# Sequence edits in a minibinder against a bacterial ankyrin repeat protein

The target is a bacterial ankyrin repeat protein.

Target sequence: MAQENPYLLHILIRNLNQDNLEGSLEKIRKLLEKSPNCVNRQDETGNTPLHYLAGLQPHKPGPRITVFASPVKTRRGVHPDDLQNLASELITTHGADPNLKNKTGLLPVDLLSSDSVEFNKILSSPPNSPPRSPISASA

Starting minibinder sequence: PSEDDLELLATVASNLRDAGDAVADATREVAASGGRSQDDLYYLAAATHNFEILHDDLEMMLERVNQ

The two are predicted to dock like this:
């Protein structure tokens, strides 16, 4: 059954906090089983759910690149390891594409703080594991 | 309305309250700097935008629950 609101996943991601994390993960998984097409849906700003997930981390002052992300002075949030685990699950299990650009030309990885090496690696990989082609690389 | 939708509605409402507190805090910082800190003005604008987004989320969830 398709959801009436195509952006329910975006709302679920935007409203994560540490207190509701386990319940929200369960709702996310149920939604993606019923409506897997929503994982890569782009809203009016071109943001996918991965864009909003990357934007949940605290931000340093800098270029004005985020339309959503919490200011540095807002301290509520999900632990970075849990955000990384969810991003990996969305990509590997649900087919989320980390290479979709929003309307300002930004990838989800572009919305991360510079402090998250592992999260950066997760969001910088191609979808669905890179090809294993050592012959192409060598020759 | 489903229990999952009611739980999400409550979550959005709680997050909106926190976003309102963030706007109030950012406003106090702007007032404390006399409007002279560009960082404080930036954070007030960002907090206000975040509040507007969560308010829209609340409205969507209210519409969904009332179906």
């Amino acid at each position: 059954m398709a959801q009436e609101n195509p952006y329910l996943l975006h709302i679920l991601i935007r409203n994560l906090n540490q207190d509701n994390l386990e319940g929200s993960l369960e709702k996310i998984r149920k939604l993606l089983e019923k409506s897997p097409n929503c994982v890569n849906r782009q809203d009016e700003t071109g943001n996918t759910p991965l864009h909003y997930l990357a934007g949940l981390q605290p931000h340093k002052p800098g270029p004005r690149i985020t339309v959503f992300a919490s200011p540095v002075k807002t301290r509520r949030g999900v632990h970075p390891d849990d955000l990384q685990n969810l991003a990996s699950e969305l990509i590997t299990t649900h087919g989320a594409d980390p290479n979709l650009k929003n309307k300002t030309g930004l990838l989800p990885v572009d919305l991360l703080s510079s402090d998250s090496v592992e999260f950066n690696k997760i969001l910088s990989s191609p979808p669905n594991s890179p090809p294993r082609s050592p012959i192409s690389a060598s020759a | 309305p489903s229990e999952d939708d009611l739980e999400l509605l409550a979550t959005v409402a709680s997050n909106l309250r926190d976003a309102g507190d963030a706007v109030a805090d950012a406003t106090r910082e702007v007032a404390a700097s006399g409007g002279r800190s560009q960082d404080d003005l930036y954070y007030l604008a960002a907090a206000t935008h975040n509040f507007e987004i969560l308010h829209d989320d609340l409205e969507m969830m209210l519409e969904r629950v009332n179906q």

All structures and binding outcomes here are computational predictions, and none has been measured.

(1) Under A to S at position 22, predicted binding is essentially unaffected. Binder A22, in helix 1, has no steady partner, whereas serine rests against target P71. Elsewhere, the binder gains a contact with target K73 and loses a hydrogen bond to target N17. The starting design remains the template, the best design so far.

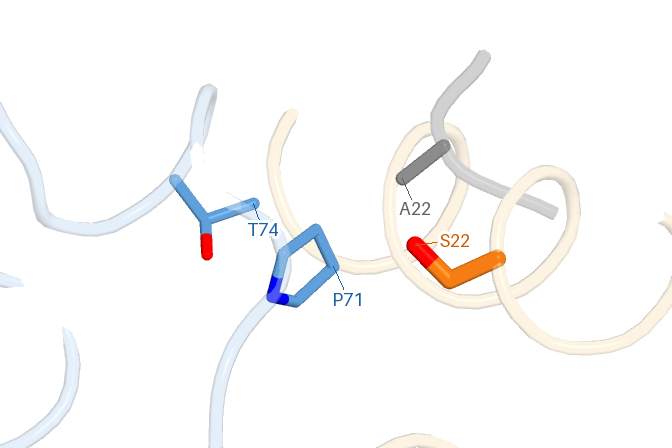
A to S at position 22, with the old side chain gray, the new one orange, and target P71 and T74 blue. Throughout, dashed lines are the polar contacts of just the one model drawn; the description keeps to bonds found in a majority of the models.

(2) The predicted outcome for Y to I at position 42, relative to the template, is a wash. Binder Y42, in helix 2, only grazes target R64, so there is probably little to lose. Isoleucine finds no steady partner, the pose shifts, and the edit is not kept.

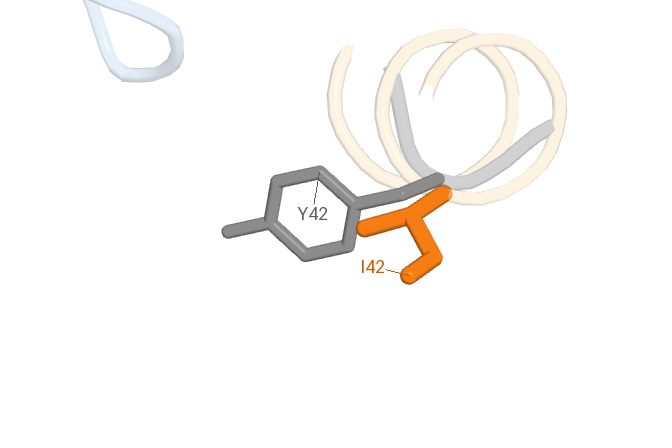
Y to I at position 42, with the old binder laid onto the new pose and no target residue close enough to draw.

(3) Incorporating D to E at position 57 is expected to reduce affinity sharply. Binder D57, in helix 2, touches target I11, forms a salt bridge with target R14 and hydrogen-bonds to target N15. The variant cannot be placed reliably on the target. Glutamate keeps the charge but adds a methylene, suggesting that reach matters here.

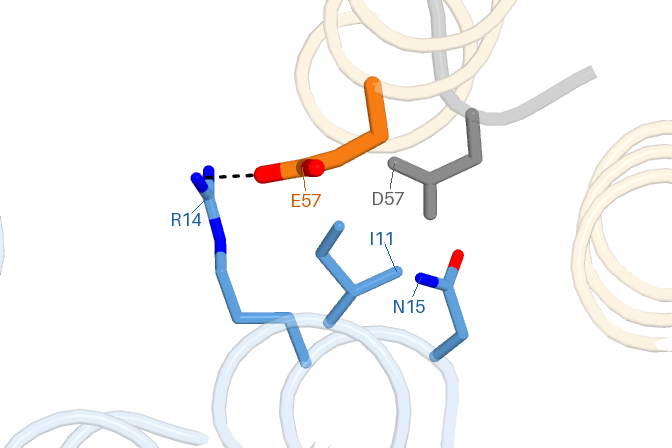
D to E at position 57, with target I11, R14 and N15.

(4) The edit N to H at position 15 lowers predicted affinity. Binder N15, in helix 1, hydrogen-bonds to the backbone of target N15 and to the side chains of target N15 and N17. With histidine the binding mode is uncertain, perhaps because a ring cannot reproduce the amide's bonding geometry.

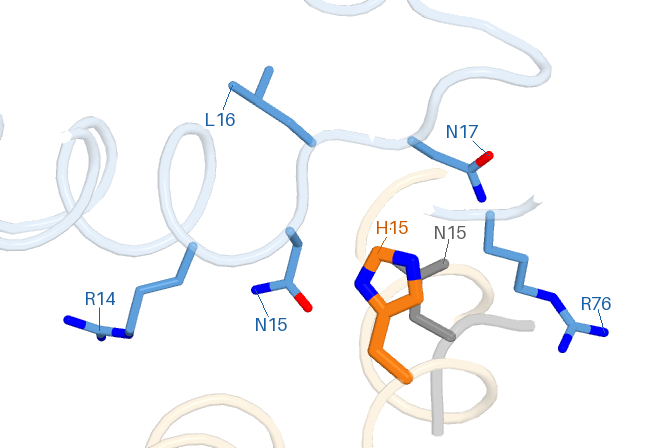
N to H at position 15, with target R14, N15, L16, N17 and R76.

(5) N to E at position 50 seems not to matter for modelled binding. Binder N50, in helix 2, only brushes target F68, while glutamate forms a salt bridge with target R75. The pose shifts and binder I53 leaves target F68, which may cancel the benefit. The template stands.

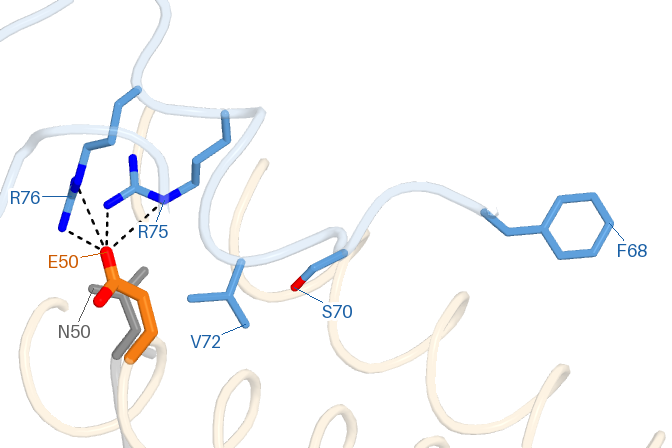
N to E at position 50, with target F68, S70, V72, R75 and R76.

(6) Under N to Y at position 50, predicted binding is better. Where asparagine scarcely reaches target F68, tyrosine lies against target F68, S70 and P71. A broad aromatic ring plausibly suits this partly nonpolar loop better than either the amide or glutamate. This variant becomes the template.

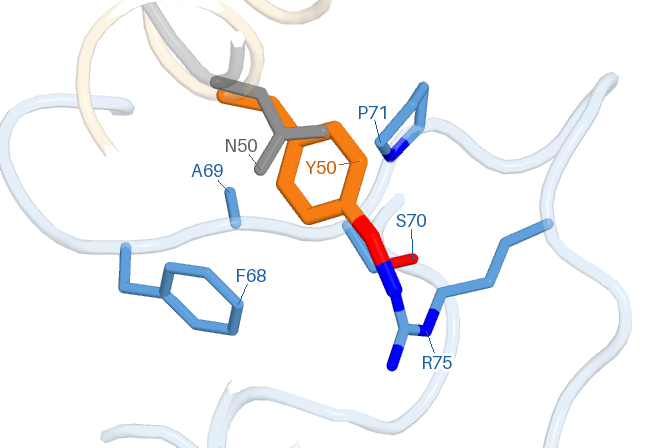
N to Y at position 50, with target F68, A69, S70, P71 and R75.

(7) The computed outcome for Y to E at position 43 is a gain over the template. Binder Y43, in helix 2, rests on target P61, whereas glutamate merely skims target P61, P71, V72 and K73. These contacts do not explain the gain, although attraction to the lysine may contribute. The edit is carried forward.

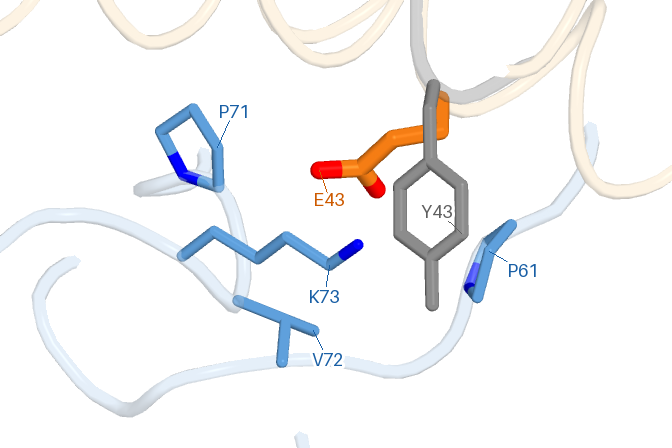
Y to E at position 43, with target P61, P71, V72 and K73.

(8) Incorporating D to W at position 39 and R to K at position 64, both in helix 2, is predicted to reduce affinity greatly. Binder D39 sits against target P61, which tryptophan only grazes. Binder R64 forms a salt bridge with target E4 and contacts target L8, while lysine just brushes target N5 and L8. Either edit could be responsible.

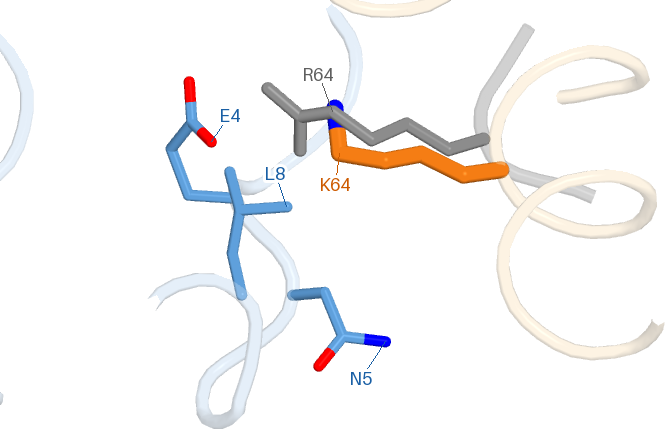
R to K at position 64, with target E4, N5 and L8.

(9) The edit E to R at position 7 lowers computed affinity steeply. Binder E7, in helix 1, forms a salt bridge with target K27; arginine has no steady contact and is probably repelled. The neighbouring bridge from binder D4 to target K30 is among the other losses.

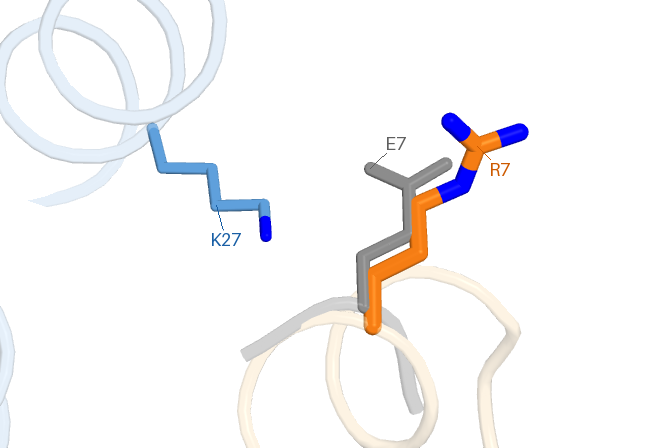
E to R at position 7, with target K27.

(10) Together, E to P at position 29 and R to F at position 64 seem to hurt predicted binding badly. Proline gives up binder E29's faint contact with target K73 and may distort helix 1. Phenylalanine meets target N5 in place of E4 and L8, and cannot form a salt bridge. The two effects cannot be separated.

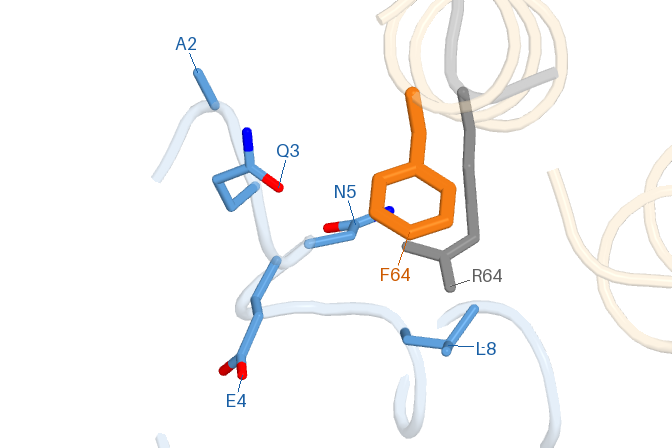
R to F at position 64, with target A2, Q3, E4, N5 and L8.

(11) Under N to Q at position 15, modelled binding is far worse, and no dependable pose emerges. Glutamine retains the amide that binder N15 presents to target N15 and N17, but holds it farther out. Taken with the histidine variant, this suggests a site closely fitted to asparagine.

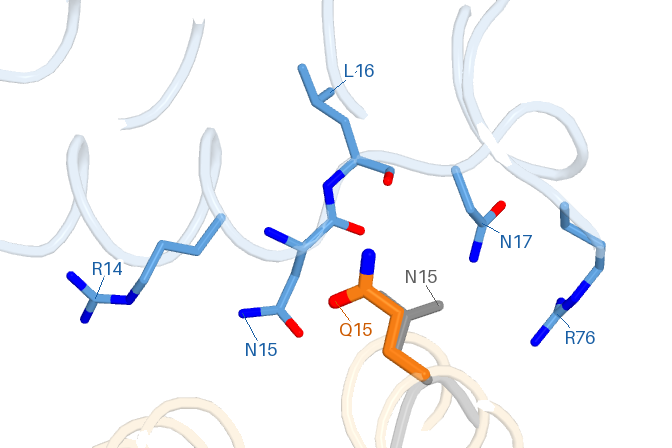
N to Q at position 15, with the variant laid onto the earlier design's pose beside target R14, N15, L16, N17 and R76.

(12) The predicted outcome for D to Q at position 4 is a large loss. Binder D4, early in helix 1, lies against target K27 and forms a salt bridge with target K30. Neutral glutamine keeps only the first contact. A backbone hydrogen bond between binder S14 and target R76 also disappears.

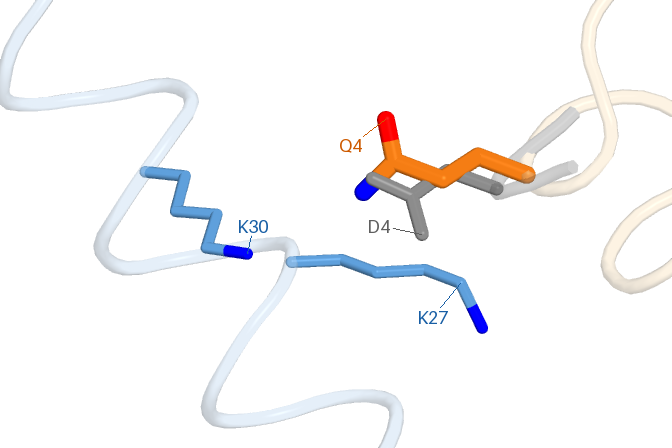
D to Q at position 4, with target K27 and K30.

(13) Incorporating D to N at position 4 is expected to reduce affinity severely. Asparagine still touches target K27 but loses the bridge to target K30, and binder contacts with target P61, P63 and R76 are lost elsewhere. Because asparagine nearly matches aspartate in size, the missing charge is the likely cause for both amides.

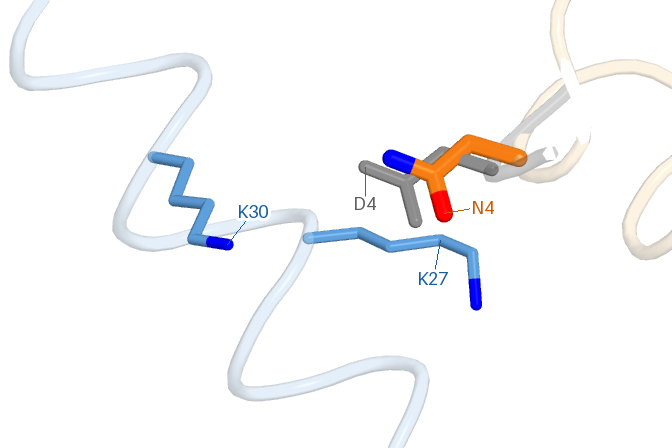
D to N at position 4, with target K27 and K30.

(14) Combining D to E at position 39 with A to F at position 45 lowers predicted affinity. Glutamate loses binder D39's contact with target P61. Farther along helix 2, phenylalanine meets target I65 as alanine does, gaining no new partner for its bulk. Neither edit is tested alone.

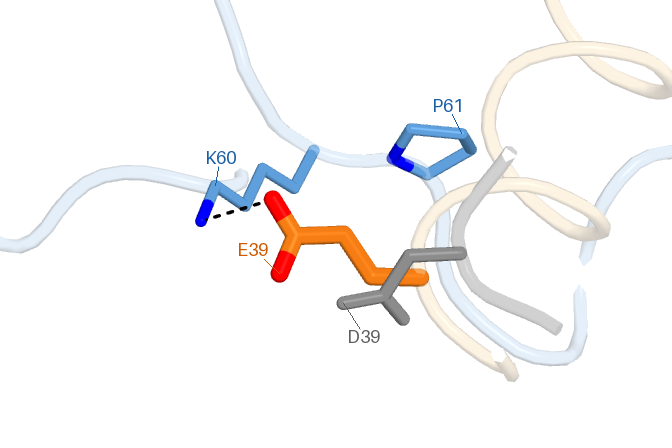
D to E at position 39, with target K60 and P61.

(15) Together, I to Y at position 53 and M to T at position 60, both in helix 2, seem to help modelled binding. Tyrosine keeps isoleucine's contacts with target R14 and F68 and also reaches target Y52. Threonine keeps methionine's contact with target I11 but releases target N5. Added aromatic packing is a plausible cause, though the gain belongs to the pair. Both edits enter the template.

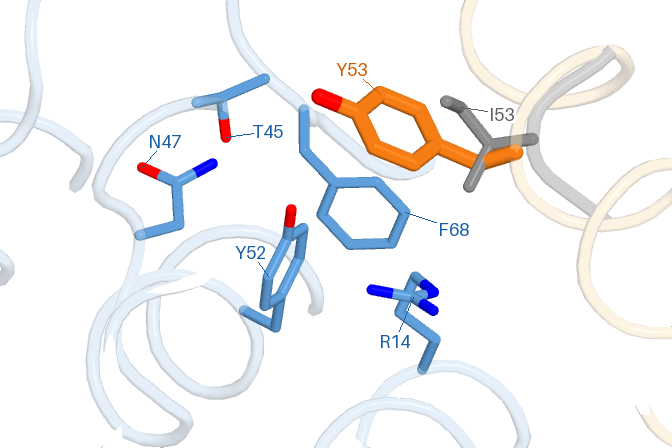
I to Y at position 53, with target R14, T45, N47, Y52 and F68.

(16) Under L to P at position 54, predicted binding is far worse. Binder L54 makes only glancing contact with target R14 and N15, yet the variant has no reliable placement. Proline lacks a backbone amide hydrogen and probably disrupts helix 2 near binder Y53 and D57.

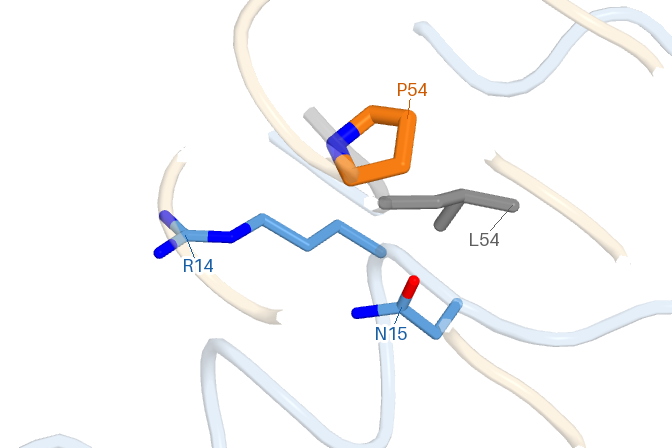
L to P at position 54, with target R14 and N15.

The best design overall is variant 15, which is predicted to bind far better than the start and has a confidently modelled interface. It carries Y to E at position 43, N to Y at position 50, I to Y at position 53 and M to T at position 60.

Final sequence: PSEDDLELLATVASNLRDAGDAVADATREVAASGGRSQDDLYELAAATHYFEYLHDDLETMLERVNQ

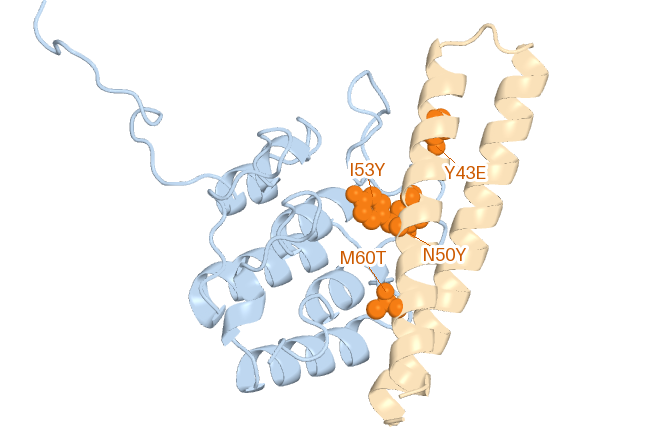
The final complex, with the target pale blue, the binder pale orange and side chains that differ from the start as orange spheres.

Against this target, the predictions favor short polar side chains at two binder positions: asparagine at 15, facing target N15 and N17, and aspartate at 57, facing target R14 and N15. They favor acids at binder positions 4 and 7, near target K27 and K30, and glutamate over tyrosine at 43. Tyrosine at 50 suits target F68, S70 and P71, while tyrosine at 53, supported only together with threonine at 60, extends the packing to target Y52. Arginine at 64, opposite target E4, appears worth keeping, although it is never edited alone. The predictions disfavor enlarging binder residues 15 or 57, neutralizing 4, reversing the charge at 7, and placing proline within helix 2.